Editing a minibinder against an adhesin

Our target is an adhesin, or possibly one domain of it. The site lies across a set of strands and their neighboring loops, where glycines and hydrophobic side chains form a surface edged with charged residues. Against it we have a 90-residue minibinder with two main helices. Every structure and outcome here is a computed prediction, and none has been measured.

The target sequence is: MKKQQVVWNFATGLIALVTLASMPFQAAATTKQQKTMSAEYQVTSSTKLSLDSGVGEIKFVATTGDTLSVTLTAKADSDKMWNDGDLEAVQLTANQDGDRLVLSVPEQDNVKLDWVIQLPKIASVDADLGVGTIGGEMWTTDINLDVGVGEVDLELRGDLAIITSDIGIGDSQVKGVAEVENNRFLMTASSKGRGAGTAVVSINLGVGDSNVKVSTY

The starting binder is: NHLSAKELLEKFLEELEDILEEAGEEVMDIIRKFLGGDDDDYDFDFDALDDDEYNKMMKEIDKVYDKSYKQFHKILKEFMKDLDDVFDNN

Backbone model:
């Protein structure tokens, strides 16, 4: 009855992989140094954070108070002696308008961006990463994470209503919720968890592994 | 000297494609073993298998995917390490 569908769902997973291969890396500039930038932003429980990054790590640190702190380290290819302008063009840009805080860096080739974000409890976080790792600790809130290739490794402090994790190729694990399903189907993986809280968490990863632990304490 | 981040990603995706192509070929060999046929490559009637035959076929297919997952995790770990090394001065 369903045997044709099960076998051909594998082919669908392979098609999804092809779209990830089109992620834009531009060839070629080199630099000899790194650049570190820091900023602080006033936030409230209504603040909605959005950030996009290309290659690198986004690390969250759960904090208290009303200040979101960012440390951004930009690194260029370590074998090169000078910068064709890529590292000089790396600037942390923030647009804060009402409840919205949008953090970005102008498009850069051959630069790794490592974010450390000290984050109080706010209303939502939306993060997009091309290649690398999203990790650390966050207060549980509405969260949407999209990663092309790499890893998600998060601890969420506080209960949630629903967490979903969809992995095109790789593994997914969610722990620490009242009800959880962690599934692998052919080369794809997914997780769905339910708790007694209010937050909705969504994780999408093209290729890689996602591990999320929910702690009520 | 070393590969750029783009070249490392391209290498990783090519290695992953090779793993998936090999897995696909092995899966097709298993399907043909159970359903017969030569180079038809088009219409497989999986409902022609009774449930026991189908489950046996799927168990063999699962073994192919388990092997491919092990290979995948090996190259992913290497890629993530090599990517970090491009940007570190070590």
């Amino acid at each position: 009855m369903k045997k044709q569908q099960v076998v051909w769902n594998f082919a669908t997973g392979l098609i999804a992989l092809v779209t990830l291969a089109s992620m834009p890396f531009q060839a070629a500039a080199t630099t000899k140094q790194q650049k570190t930038m820091s900023a602080e932003y006033q936030v409230t429980s209504s603040t909605k954070l959005s950030l996009d990054s290309g290659v690198g790590e986004i690390k969250f640190v759960a904090t208290t108070g009303d200040t979101l702190s960012v440390t951004l380290t930009a690194k260029a290819d370590s074998d090169k002696m000078w910068n064709d302008g890529d590292l000089e063009a790396v600037q942390l840009t923030a647009n804060q308008d009402g409840d919205r805080l949008v953090l970005s860096v102008p498009e850069q080739d051959n630069v790794k961006l490592d974010w450390v974000i000290q984050l109080p409890k706010i209303a939502s976080v939306d993060a997009d990463l091309g290649v690398g790792t999203i990790g650390g600790e966050m207060w549980t809130t509405d969260i949407n994470l999209d990663v092309g290739v790499g890893e998600v490794d998060l601890e969420l402090r506080g209960d949630l209503a629903i967490i979903t994790s969809d992995i095109g190729i790789g593994d997914s694990q969610v722990k620490g919720v009242a009800e959880v399903e962690n599934n692998r189907f052919l080369m794809t993986a997914s997780s769905k968890g339910r708790g007694a809280g209010t937050a909705v968490v969504s994780i999408n990863l093209g290729v890689g592994d996602s591990n999320v632990k929910v702690s009520t304490y | 000297n070393h590969l750029s981040a783009k070249e490392l990603l391209e290498k990783f995706l090519e290695e992953l494609e090779d793993i998936l192509e090999e897995a696909g070929e092995e899966v097709m060999d298993i399907i043909r073993k159970f359903l017969g046929g030569d180079d038809d490559d088009y219409d497989f009637d999986f409902d022609a298998l009774d449930d026991d035959e189908y489950n046996k076929m799927m168990k063999e297919i699962d073994k192919v995917y388990d092997k491919s997952y092990k290979q995948f995790h090996k190259i992913l770990k290497e890629f993530m390490k090599d990517l970090d090394d491009v940007f570190d001065n070590n």

At the outset, the binder's second helix lays F72, F79, M80 and L83 along a stretch of target that includes I169, V207, V149, V131 and V55. The first helix adds F12, L16 and L20. Each step edits the current lead, the best design so far, and is compared with it.

We begin with D50E, in a binder loop where the aspartate only grazes the target's K3. The calculation has no real preference. The glutamate finds no lasting contact, so the extra carbon seems to offer little here, and we keep the starting design.

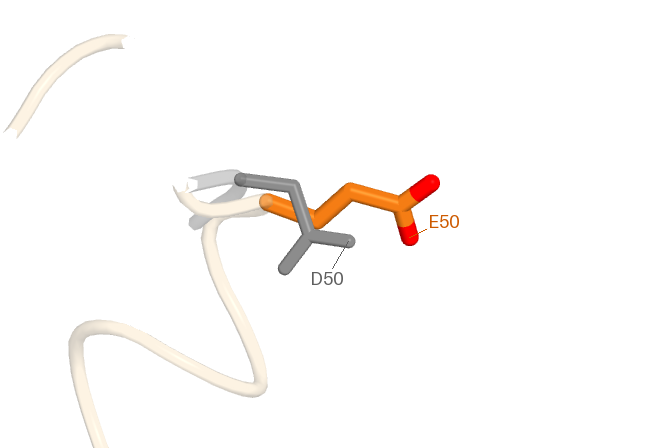
D50E, with no target residue near enough to draw; in the close-ups, old side chains are gray, new ones orange and target residues blue. Dashes in these pictures mark polar contacts in a single prediction; only those that persist from model to model count as bonds in the text.

Next is Y69M, in the second helix. The tyrosine hydrogen-bonds to the backbone of the target's G170 and rests against G170, R184 and M187. This edit is favored by the calculation. Methionine gives up the hydrogen bond and the R184 contact but stays against G170 and M187. A flexible, nonpolar chain may fit this spot more easily than a rigid ring, though the contacts alone don't explain the gain. Y69M is now part of the current lead.

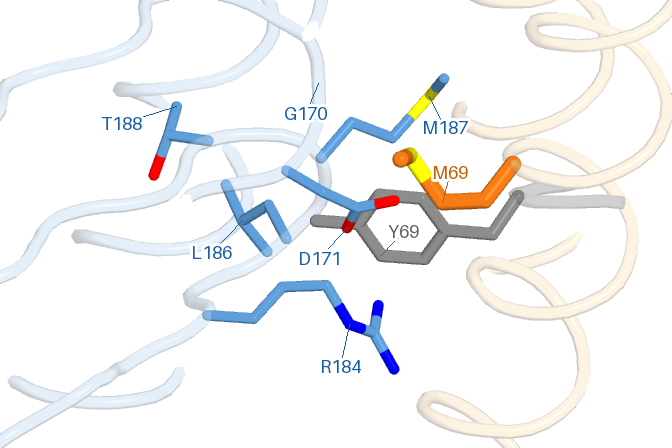
Y69M with the target's G170, D171, R184, L186, M187 and T188.

F87R replaces a ring near the end of the second helix that lies against the target's K75, A76, D77, N110, V111 and K112. The calculation rates the two designs about equally. That is surprising, since arginine packs only against K75 and brings a positive charge close to both lysines. The ring's broad contact is apparently dispensable, but the lead stays as it is.

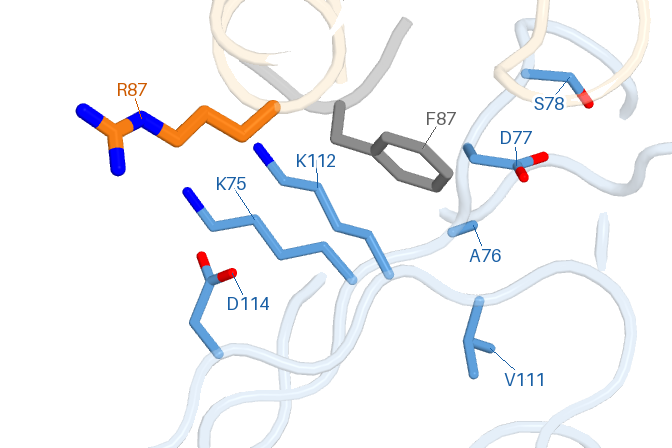
F87R among target residues including K75, D77, V111 and K112.

Now we take F46M, L76N and F87L together. The binder's F46, in a loop, lies against the target's K3, Q4 and V7, with a backbone hydrogen bond to Q4. In the second helix, L76 brushes the target's V149, G208 and D209, and F87 sits as before. The calculation strongly disfavors the set. M46 keeps the packing without the hydrogen bond, N76 only skims the target's E151 and D209, and L87 holds just K112. A polar asparagine in a largely nonpolar helix face could be costly, but we can't separate the edits.

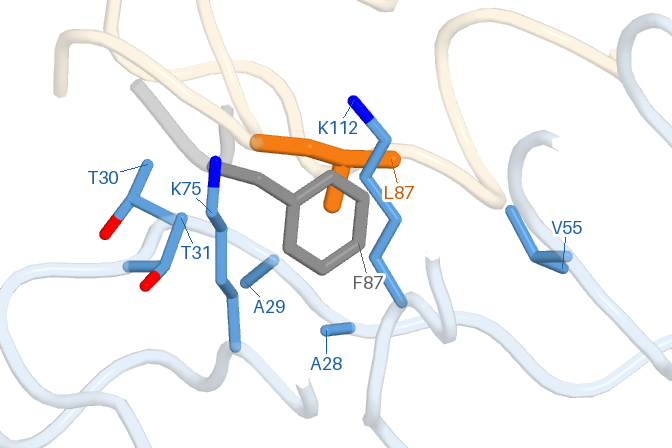
F87L with target residues including V55, K75 and K112.

With H73L we change a second-helix histidine that hydrogen-bonds to the target's D171 and D209. The result is heavily disfavored. Leucine rests on D209 but cannot donate a hydrogen bond, and elsewhere the binder's L16 and L83 lose contact with V207 and V55. The likely cost is a greasy group beside carboxylates that have lost their partner.

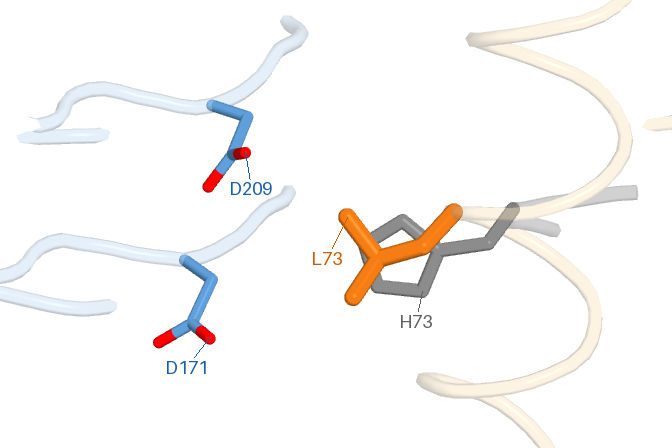
H73L with the target's D171 and D209.

D62E lengthens a second-helix residue that has no steady contact with the target. The calculation is indifferent. Glutamate doesn't reach the target either, and it preserves the charge, which probably explains why so little changes.

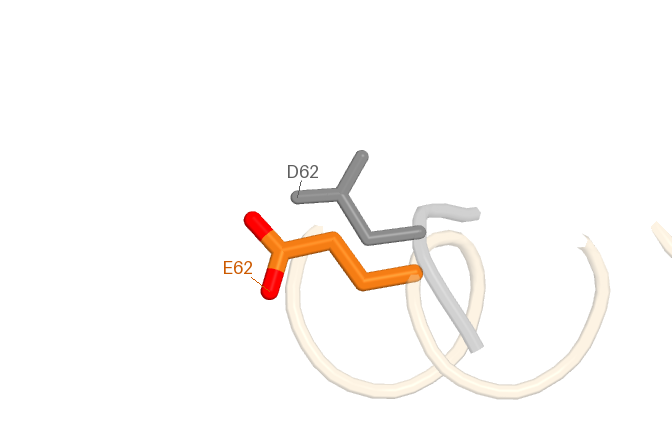
D62E, with no target residue close enough to be shown.

The next step combines F46I, L76V and N90V. F46 lies on the target's K3, Q4 and V7, L76 is at the margin of contact, and the binder's last residue, N90, rests against the target's K32 and S78. This combination is disfavored by the calculation. I46 retains the packing but not the backbone hydrogen bond, neither valine holds a contact, and the binder's H2 lets go of the target's D79. Valine also tends to suit a helix less well than leucine. Any of these could contribute.

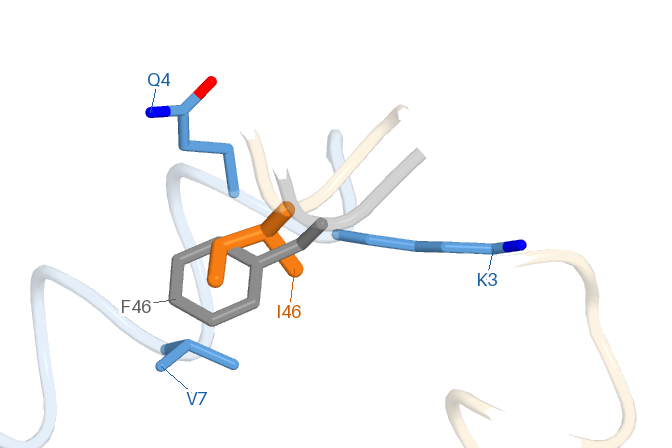
F46I with the target's K3, Q4 and V7.

E78K reverses a charge on the second helix, where the glutamate makes no lasting target contact. It comes out about even with the lead. Lysine makes none either, suggesting that the interface is insensitive to charge at this position.

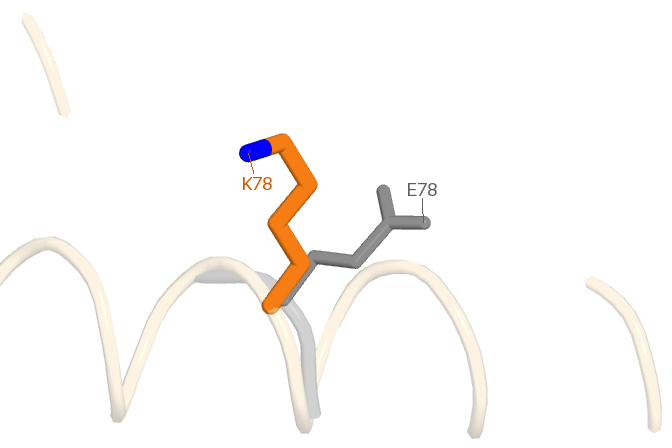
E78K, with no target residue within drawing range.

Then come L9M, L13V and N90W. The two first-helix leucines lie against the target's F25 and A21 respectively, and N90 against K32 and S78. The calculation disfavors this variant. M9 now meets the target's V131, V13 loses steady contact, and W90 merely brushes K32. The binder's H2 again loses its hydrogen bond to D79, as it did when N90 was last replaced. That hints at a role for the binder's tail, but neither step isolates it.

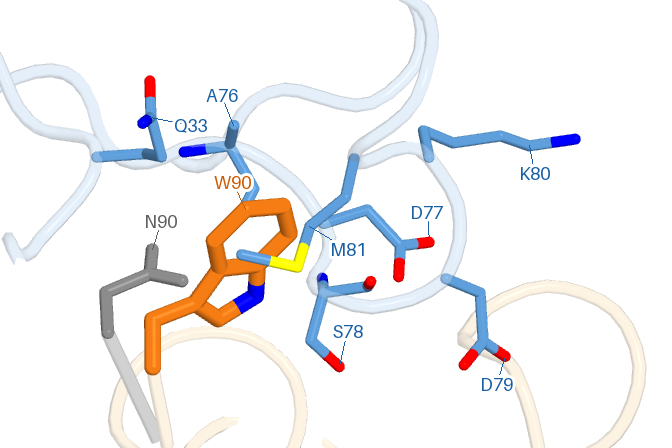
N90W with target residues including Q33, D77, S78, D79 and K80.

I31V trims a first-helix side chain that only just reaches the target's V7. Neither version is favored. Valine has no steady contact, so that faint touch was presumably worth little, and we retain isoleucine.

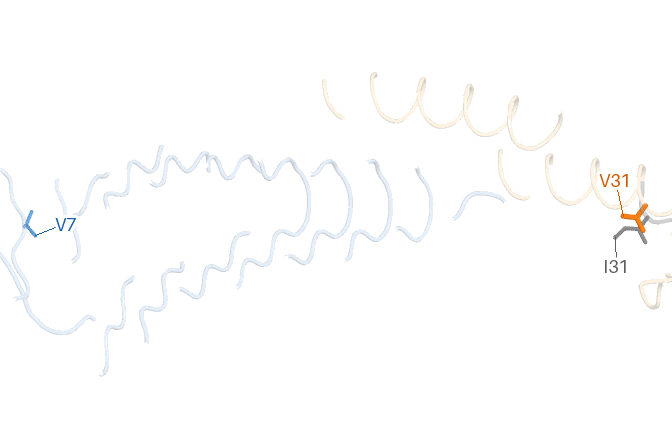
I31V with the target's V7.

F87Y adds a hydroxyl to the ring seated among the target's K75, A76, D77, N110, V111 and K112. The calculation sees little difference. Tyrosine keeps much of that packing, though not with D77 or N110. The pocket seems to accept the hydroxyl without rewarding it, and phenylalanine stays.

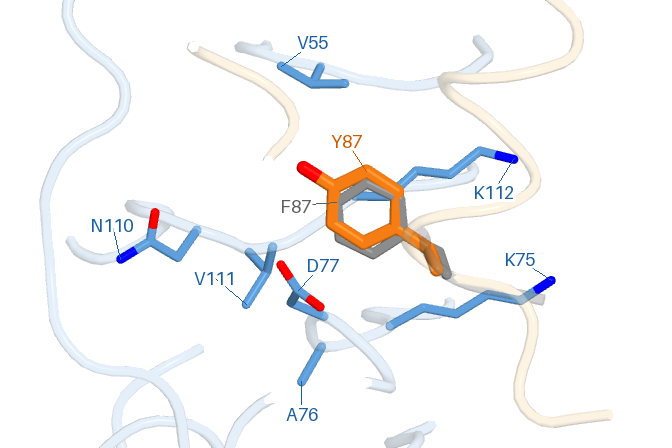
F87Y with the target's V55, K75, A76, D77, N110, V111 and K112.

Consider F12Y, G24V and M69I together. In the first helix, F12 rests on the target's V207 and G24 grazes its L14, while in the second, M69 lies against G170 and M187. The trio is disfavored by a wide margin. Y12 still meets V207 and V24 now packs against L14, but I69 makes only glancing contact with G170, R184 and M187. Branched isoleucine may lack methionine's reach, although the new hydroxyl or the bulk replacing glycine could matter as much.

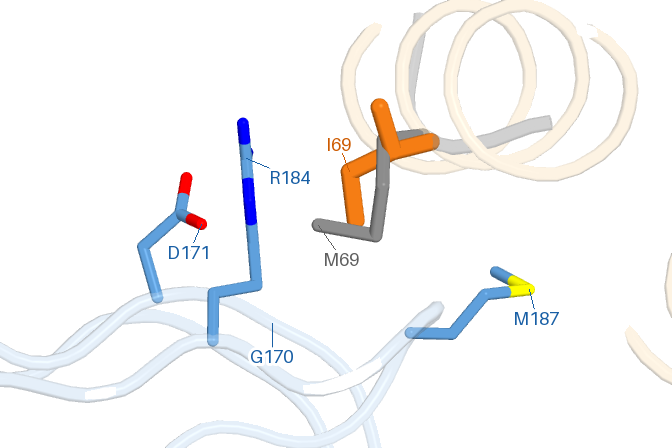
M69I with the target's G170, D171, R184 and M187.

D84K reverses the charge of a second-helix aspartate that forms a salt bridge with the target's K112. The calculation leaves it level with the lead. The bridge is gone, and the new lysine hardly meets K112. Perhaps water screens these charges at the rim of the site. We keep the aspartate.

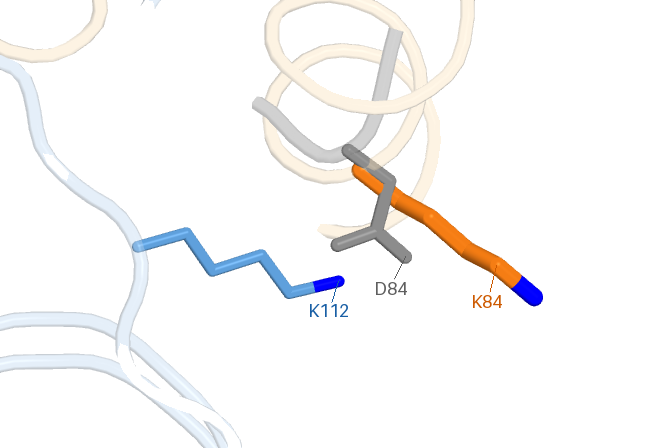
D84K with the target's K112.

H73R returns to the histidine that hydrogen-bonds to the target's D171 and D209. Arginine is disfavored by the calculation. It does form salt bridges with both aspartates, while the binder's Y65 loses contact with the target's M187. The penalty is smaller than with leucine, which suggests that polar pairing helps but that histidine's compact shape matters too.

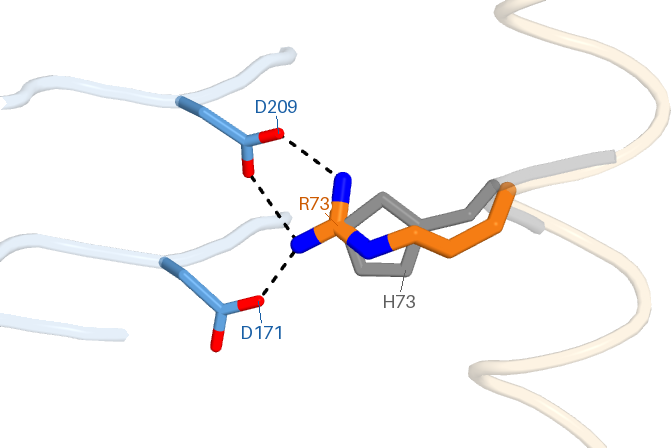
H73R with the target's D171 and D209.

We turn to Y65F, S68A and V86A, all in the second helix. Y65 lies against the target's F10, L14, L186 and M187, S68 against M187, and V86 against D77. The calculation favors this set. F65 keeps L186 and M187, A68 keeps M187, and A86 only skims D77 and S78. Meanwhile, the binder's M69 gains contact with the target's R184, and its N89 with Q33. Removing hydroxyls beside a hydrophobic patch may help, as may alanine's tendency to form helices, but no single edit can take the credit. All three join the current lead.

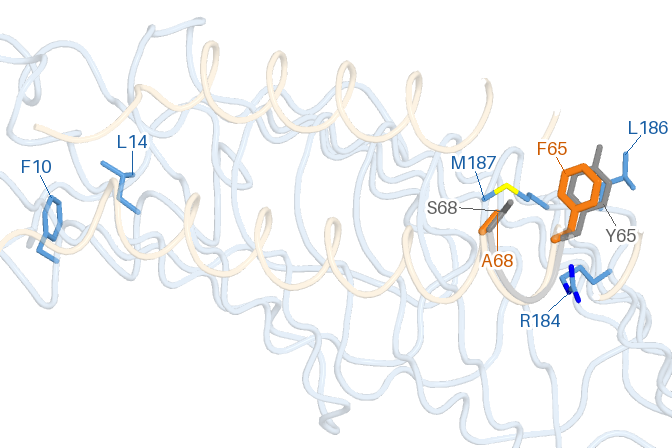
Y65F and S68A with the target's F10, L14, R184, L186 and M187.

L20M alters a first-helix leucine that rests on the target's M187. For the calculation, it is roughly a tie. Methionine lies against the target's I169 instead, apparently trading one hydrophobic contact for another, so the lead keeps leucine.

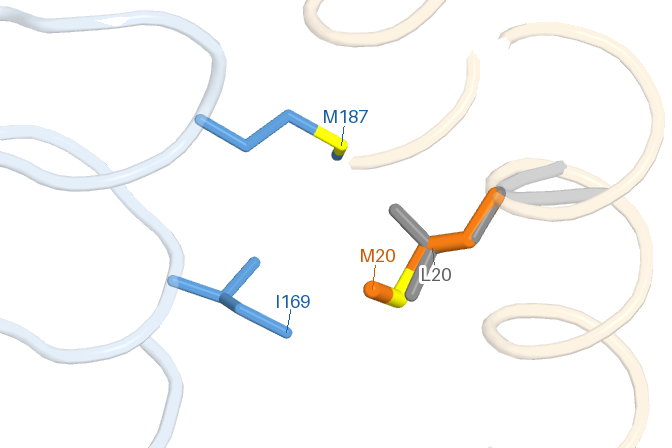
L20M with the target's I169 and M187, the old binder overlaid on the new pose.

Now we make N1R, F72T and F87Y. The binder's N1 grazes the target's D79, F72 covers I169, G170, M187 and V207, and F87 occupies its pocket between K75 and K112. The design is disfavored. R1 still only grazes D79, and Y87 keeps the ring's contacts, but T72 scarcely reaches I169, M187 and V207. Since F87Y was neutral alone in an earlier lead, losing the large ring at 72 is the likeliest cause, though it isn't tested by itself.

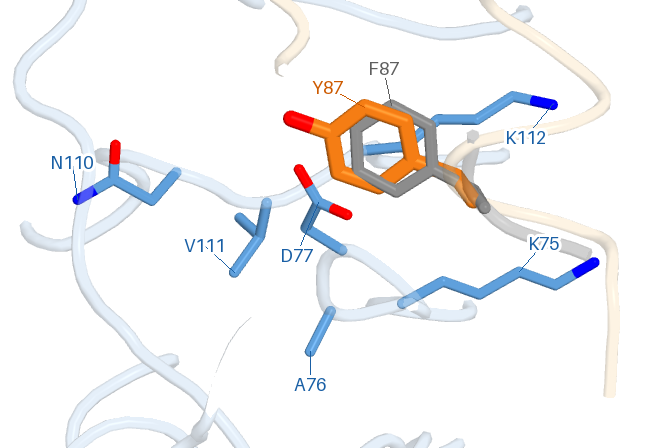
F87Y with the target's K75, A76, D77, N110, V111 and K112, the old binder overlaid on the new pose.

L9G, F12L and F87I each shrink a side chain. L9 now brushes the target's V131 and V149, F12 lies against V149 and V207, and F87 is in its usual pocket. The calculation disfavors them sharply. The binder shifts on the target: G9 has no steady contact, L12 barely reaches the valines, and I87 retains only K75 and K112. The binder's H2 and L83 lose contacts as well. Thinner packing and a helix-loosening glycine are plausible causes that we can't disentangle.

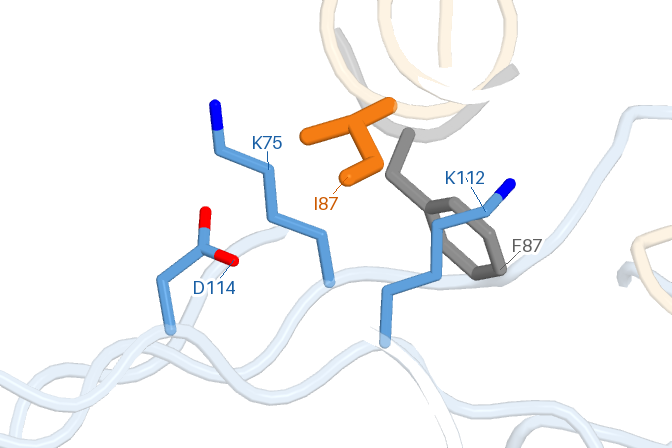
F87I with the target's K75, K112 and D114, the old binder overlaid on the new pose.

The best design overall carries Y65F, S68A, Y69M and V86A. The calculation favors it over the start and predicts its interface with confidence.

Its sequence is: NHLSAKELLEKFLEELEDILEEAGEEVMDIIRKFLGGDDDDYDFDFDALDDDEYNKMMKEIDKVFDKAMKQFHKILKEFMKDLDDAFDNN

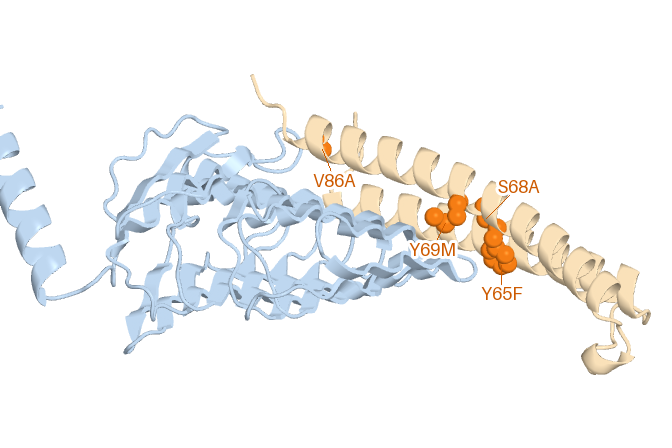
The final complex, with the target pale blue, the binder pale orange and side chains that differ from the start as orange spheres.

So what does this target want? The predictions favor a long nonpolar helix face. The binder's F65, A68 and M69 gather around the target's M187, with methionine preferred over tyrosine at 69. F72 covers I169, G170 and V207, and F79, M80 and L83 continue across V149, V131, the nearby glycines and V55, though these last three binder positions were never varied. From the first helix, F12, L16 and L20 add hydrophobic support, with methionine also acceptable at 20.

Among the polar contacts, the predictions most clearly favor histidine at binder position 73, facing the target's D171 and D209. Avoid leucine there, and arginine too, despite its salt bridges. Be wary of shrinking F12 or F72, or of replacing L76 or N90, although that evidence comes only from combined edits. There is more freedom at 87, where tyrosine and arginine are tolerated, and at 84, whose salt bridge appears optional. The edits at binder positions 31, 50, 62 and 78, which have little or no target contact, offer no predicted gain in binding.